# Editing a minibinder against dTDP-4-keto-6-deoxy-D-glucose epimerase

The target is dTDP-4-keto-6-deoxy-D-glucose epimerase from Actinomycetota.

Target sequence: MAELRSIGIDGAWIYQAQVHRDPRGHFVEWFKQDLIRRELGREFPIIQANISDSKRGVVRGIHFSISKEGQAKWITCASGSLYDVVIDLRPNSKTFKKWVGVEISAGSGTSILISEGLGHAFLSLEDDTTISYLLTSPYSPSEELAINPQDPEIGIIWPLDSLQFSKKDQEAPFLKDLIETLKKSPHSGLN

Starting minibinder: MIRIELAEVKEVRKGGPVIRDGKEYPYVVRVSLKDGRVPLALFKEEEDEEEFVRKAEKVIEEQR

Computed backbone of the complex, before any changes:
Amino acid sequence: MAELRSIGIDGAWIYQAQVHRDPRGHFVEWFKQDLIRRELGREFPIIQANISDSKRGVVRGIHFSISKEGQAKWITCASGSLYDVVIDLRPNSKTFKKWVGVEISAGSGTSILISEGLGHAFLSLEDDTTISYLLTSPYSPSEELAINPQDPEIGIIWPLDSLQFSKKDQEAPFLKDLIETLKKSPHSGLN
Amino acid sequence: MIRIELAEVKEVRKGGPVIRDGKEYPYVVRVSLKDGRVPLALFKEEEDEEEFVRKAEKVIEEQR
Repeated sequence: MAELRSIGIDGAWIYQAQVHRDPRGHFVEWFKQDLIRRELGREFPIIQANISDSKRGVVRGIHFSISKEGQAKWITCASGSLYDVVIDLRPNSKTFKKWVGVEISAGSGTSILISEGLGHAFLSLEDDTTISYLLTSPYSPSEELAINPQDPEIGIIWPLDSLQFSKKDQEAPFLKDLIETLKKSPHSGLN
Repeated sequence: MIRIELAEVKEVRKGGPVIRDGKEYPYVVRVSLKDGRVPLALFKEEEDEEEFVRKAEKVIEEQR
């Protein structure tokens, strides 16, 4: 039985780990390379790991990589709760422009795998929310692009009104202005 | 589970899908409340979403 469950965008999955609880707290094996090898036939080479802490209402994204090798992400919530969003930014994909929201609370055991070519954003649902994620390539500022998180064509539904963005994300272009860039990306969904 | 008083609804907007507690909800309504909260109403069936939206829009219109 598959432990990675598709979320309706090719290359994106949820993993629901078992959570072991006792009076001292809880324990979760939230990342397993053998799982990825067994179910997807690939490696997830961990090159970099990031933690960020965000106040309620902070949105980070939409971010994606145009590097040749791309960037896959394995994501979980270590504290607080977040609303994670996966966006299909591959122009040749049958689900191009679709997004899926995933609510992840700390202690839930839920992780998301986002493959190369997909966009990522999240909203912190409460203060002191910590997102932890593993990356298959290092952060490269010149190869990480952003699309406006309030892009009307993508149409992400955010479950808070009072949102806070970085300047980069707030001023990011809309999808319509990035179509040619996405078509030239190594991860455009075909070929 | 979301308990929404229709009289407290300021605006509704359809969207989705959303996954909550491991379950997929293809039909989602973003509900803006007068007190500033923005809960998501989640439905497995389109008919239930449409009925919720219709009732909410009627109450919003009656309060203008």

All structures and outcomes here are computer predictions, and no binding was measured.

## 1. What happens with I19R and S32N?

The binder's Ile19, on its second strand, packs against target Ile7, Ile14 and Val102, while its backbone hydrogen-bonds to Gly101 and Glu103. Binder Ser32 makes no lasting contact. Predicted affinity decreases sharply, and no reliable bound arrangement emerges. A charge among nonpolar side chains is a plausible cause, though the two edits cannot be separated.

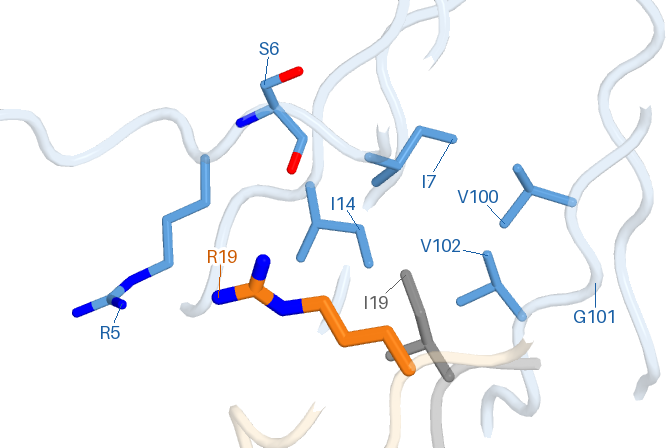
I19R is overlaid on the earlier pose near target Ile7, Ile14 and Val102, with the old side chain gray, the new one orange and target residues blue. Here and below, any dashes link polar atoms that lie close in one sampled model; the text counts only contacts that most of the models share.

## 2. How do I19P and R20E fare?

Binder Ile19 pairs with the target's backbone, and neighboring Arg20 forms a salt bridge with target Glu103. The modelled interface deteriorates severely, leaving the binder's placement uncertain. Either edit could be responsible: proline has no backbone NH to donate, and glutamate may repel Glu103.

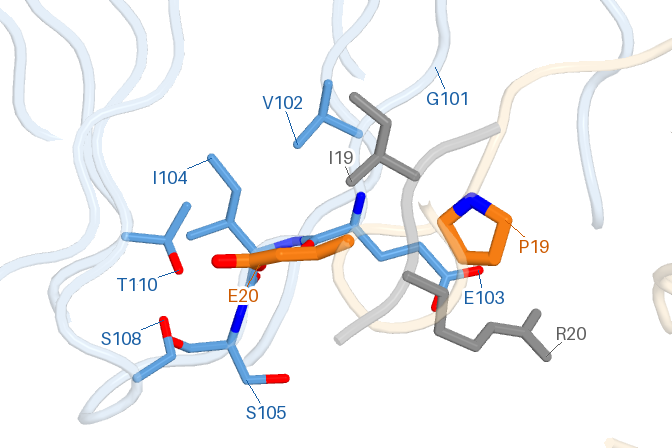
I19P and R20E are overlaid on the earlier pose beside target Gly101, Val102 and Glu103.

## 3. What do E24R and L40Q do together?

Binder Glu24, on the third strand, has no regular partner, while Leu40, on the fifth, rests against target Tyr83 and Pro159. The pair is expected to hurt badly, and no convincing complex forms. Glutamine's polar amide may suit those rings poorly, but this trial does not isolate it.

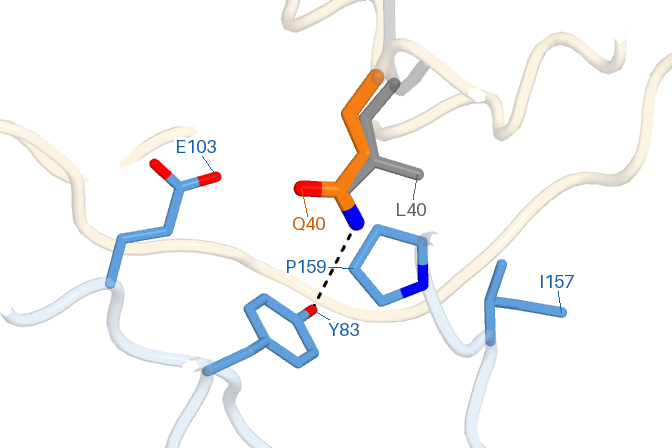
L40Q is shown with target Tyr83, Ile157 and Pro159.

## 4. What about R20L with L40V?

These edits replace the binder's salt bridge partner for target Glu103 and its contact with Tyr83 and Pro159. Computed binding goes down steeply, with no dependable pose. Leucine cannot pair with a charge and valine has less reach, so both may contribute.

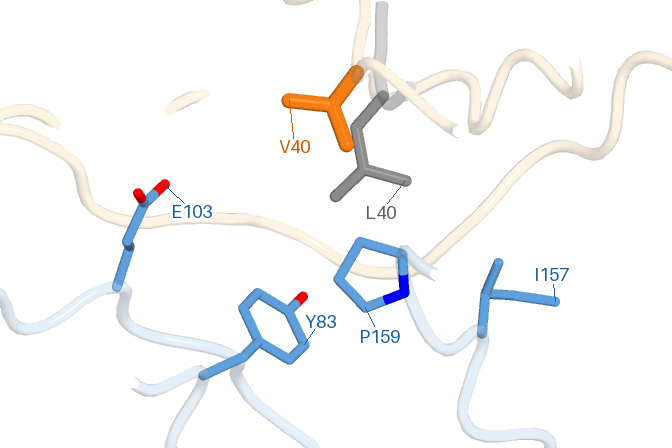
L40V appears beside target Tyr83, Ile157 and Pro159.

## 5. What is the effect of R30L?

Binder Arg30, on the fourth strand, lies against target Ile157, hydrogen-bonds to the backbone of Trp158 and forms a salt bridge with Asp161. The edit is predicted to be highly damaging, and the binder finds no settled position. Leucine's side chain can make neither polar interaction, which probably explains the loss.

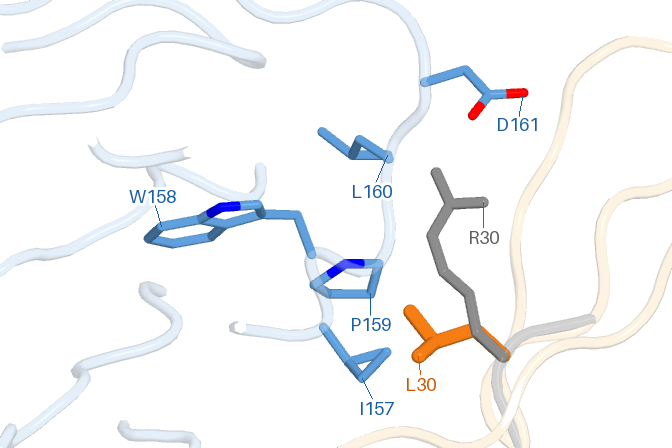
R30L is overlaid on the earlier pose by the target loop from Ile157 to Asp161.

## 6. How does the design respond to I19L and L40P?

Binder Ile19 sits among target Ile7, Ile14 and Val102, and Leu40 meets Tyr83 and Pro159. Predicted affinity decreases greatly, and the docking becomes unreliable. Proline may disrupt the binder's fifth strand, so the result says little about leucine at position 19.

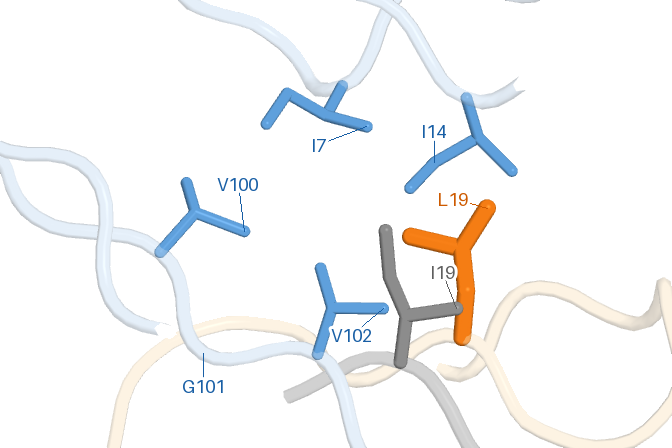
I19L is shown among target Ile7, Ile14 and Val102.

## 7. What does R30M do?

Methionine replaces the binder arginine that engages target Ile157, Trp158 and Asp161. Computed binding goes far down, again without a trustworthy pose. Methionine is long and flexible but uncharged, suggesting that reach alone does not satisfy this loop.

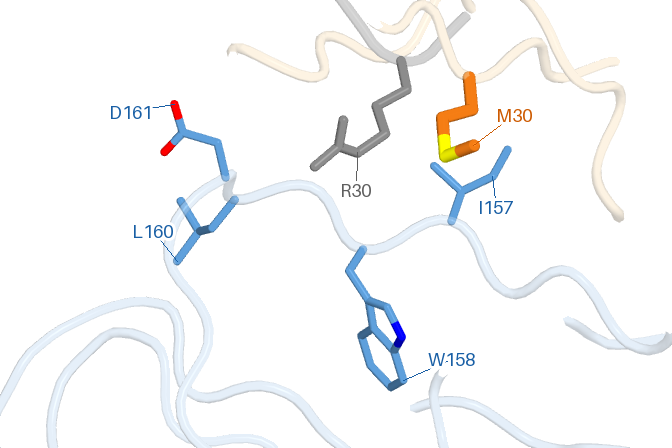
R30M is drawn with target Ile157, Trp158, Leu160 and Asp161.

## 8. What follows from L40F?

The binder's Leu40 touches target Tyr83 and Pro159. With phenylalanine there, the modelled interface improves, and this becomes the working design. Phe40 keeps both contacts and adds target Ile157 and Trp158, while binder Val28 now meets Ile157 too. The broad ring probably fills this nonpolar patch more completely.

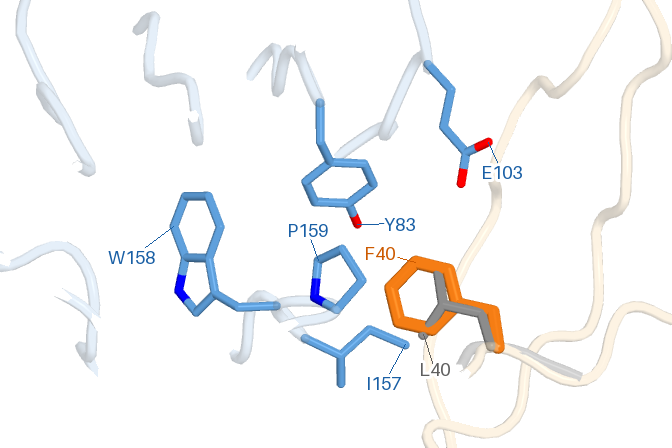
L40F is shown with target Tyr83, Ile157, Trp158 and Pro159.

## 9. How does R30K compare?

In the working design, binder Arg30 touches target Ile157, hydrogen-bonds to the backbones of Trp158 and Leu160, and pairs with Asp161. Predicted affinity decreases, so arginine stays. Lys30 keeps the salt bridge and the bond to Trp158, which it also leans against, but loses Ile157 and Leu160. Charge seems to be only part of the requirement, since arginine's flat, branched tip can reach more partners at once.

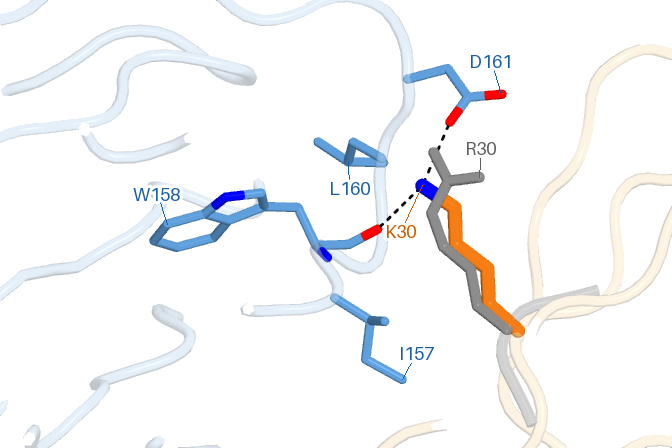
R30K appears with target Ile157, Trp158, Leu160 and Asp161.

## 10. What comes of R13Q and E49R?

Binder Arg13, on the first strand, rests on target Ile157, while Glu49, in the helix, has no consistent target contact. The pair is predicted to be advantageous, and both edits join the working design. Gln13 still touches Ile157, Arg49 makes no lasting contact, and binder Ile19 gains target Val100. These contacts do not clearly explain the gain or assign it to either edit.

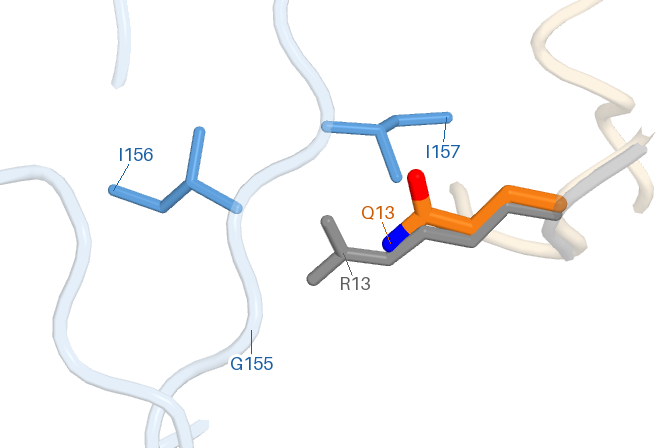
R13Q is drawn beside target Gly155, Ile156 and Ile157.

## 11. What happens with I19S?

Binder Ile19 now packs against target Ile7, Ile14, Val100 and Val102, besides pairing with the target's backbone. Computed binding goes down, and the edit is dropped. Ser19 preserves the backbone bonds to Gly101 and Glu103, but its side chain reaches only Val102. It is probably too small, and perhaps too polar, for this cluster.

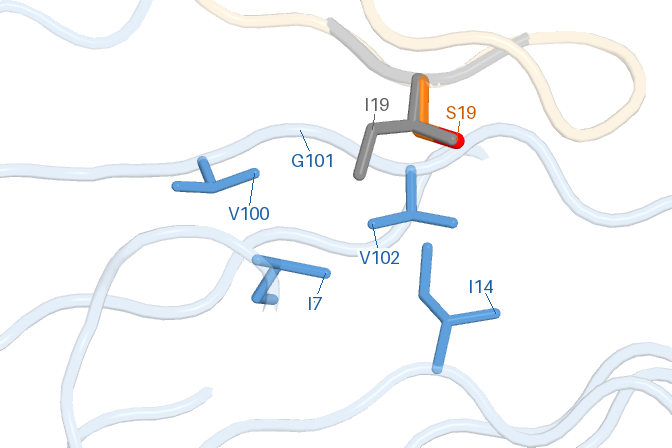
I19S is shown among target Ile7, Ile14, Val100 and Val102.

## 12. How does F40M fare?

The ring of binder Phe40 contacts target Tyr83, Ile157, Trp158 and Pro159. The modelled interface deteriorates markedly, so phenylalanine remains. Met40 touches only Tyr83 and Pro159, as leucine did, and binder Val28 loses Ile157. A flexible nonpolar chain apparently cannot replace the ring's broad surface.

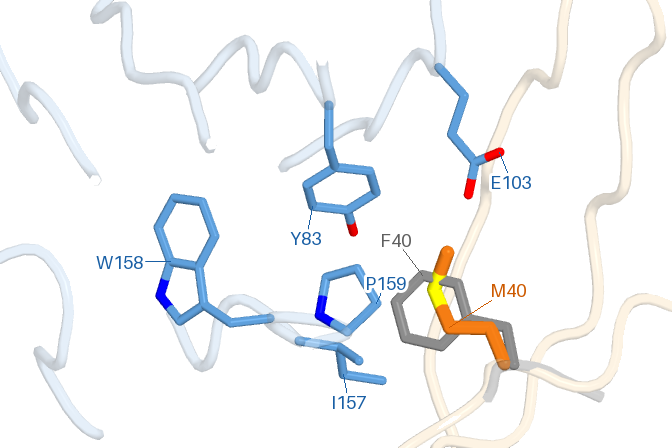
F40M appears with target Tyr83, Ile157, Trp158 and Pro159.

## 13. What is the effect of I19A?

Alanine replaces the binder isoleucine nestled among target Ile7, Ile14, Val100 and Val102. The edit is expected to hurt and is not kept. Like serine, Ala19 holds the backbone bonds but packs only against Val102. Since alanine is nonpolar, lost bulk is the likelier explanation for both results.

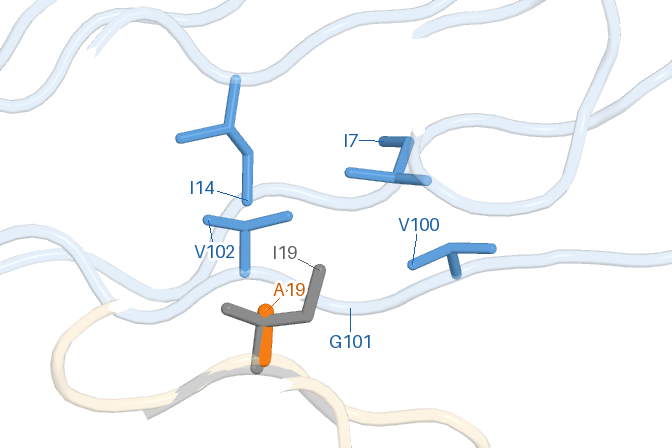
I19A is drawn among target Ile7, Ile14, Val100 and Val102.

## 14. What does E24R do alone?

In the working design, binder Glu24 only grazes target Ile7. Predicted affinity increases, and the edit is carried forward. Arg24 hydrogen-bonds to the backbone of Ile7, probably because it can donate to a carbonyl, which glutamate cannot. This points to L40Q as the trouble in trial 3, although the surrounding design has since changed.

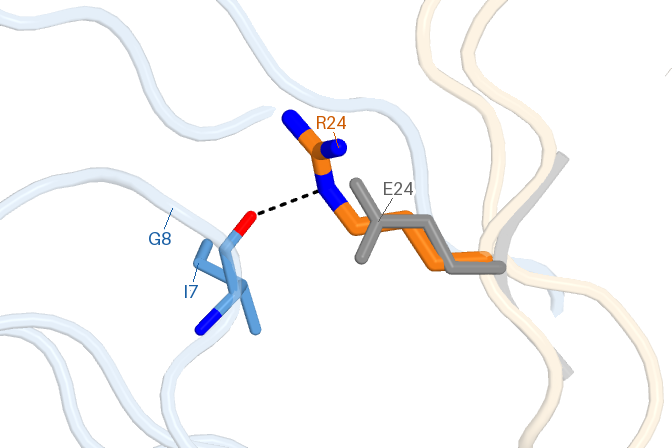
E24R is shown beside target Ile7 and Gly8.

## 15. What about Q13I with V18E?

Binder Gln13 touches target Ile157, and Val18, on the second strand, lies against Tyr83 and Glu103. The pair is predicted to be very damaging, yields no credible pose and is set aside. Glu18 may repel target Glu103, but a contribution from Ile13 cannot be excluded.

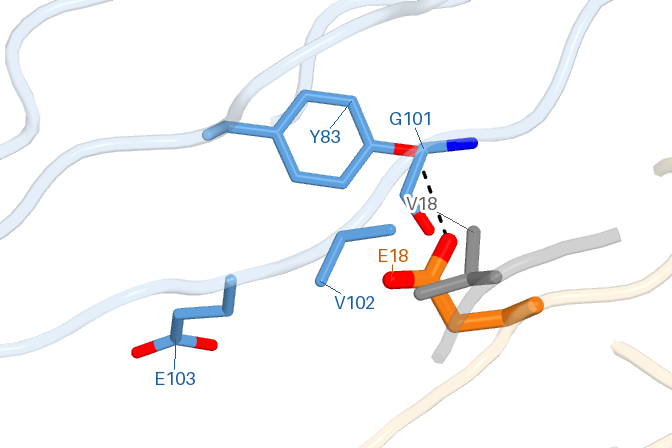
V18E appears with target Tyr83, Gly101, Val102 and Glu103.

## Which design comes out best?

The working design from trial 14 carries R13Q, E24R, L40F and E49R. Its modelled interface is confidently placed and greatly improved over the start.

Final minibinder: MIRIELAEVKEVQKGGPVIRDGKRYPYVVRVSLKDGRVPFALFKEEEDREEFVRKAEKVIEEQR

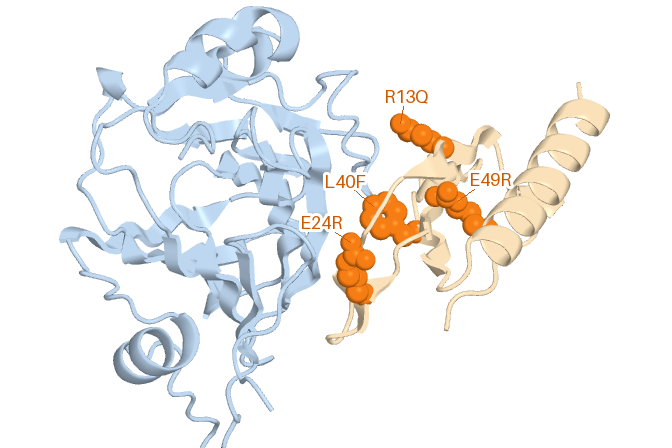
The final complex shows the target in pale blue, the binder in pale orange and the side chains that differ from the start as orange spheres.

## What does this target want from a binder?

The predictions favor a binder that pairs with one target strand and grips the nearby loop. Along the strand, binder Pro17 and Ile19 make backbone hydrogen bonds with target Gly101, and Ile19 also with Glu103. Position 19 favors a bulky nonpolar side chain, as isoleucine provides, to reach target Ile7, Ile14, Val100 and Val102. Binder Val18 and Arg20 meet target Glu103 and seem worth keeping, though neither was edited alone.

At the target loop from Ile157 to Asp161, the predictions favor an aromatic ring at binder position 40, which also reaches target Tyr83, and arginine at position 30 for its salt bridge and backbone bonds. Binder Gln13, Val28 and Val38 add packing there, while Arg24 supplies a hydrogen bond to target Ile7.

The predictions disfavor shrinking binder position 19, giving up the ring at 40, and replacing Arg30, especially with a nonpolar residue. On weaker evidence from paired edits, they also argue against prolines within the binder's contacting strands, a charge at position 19 and acidic side chains facing target Glu103.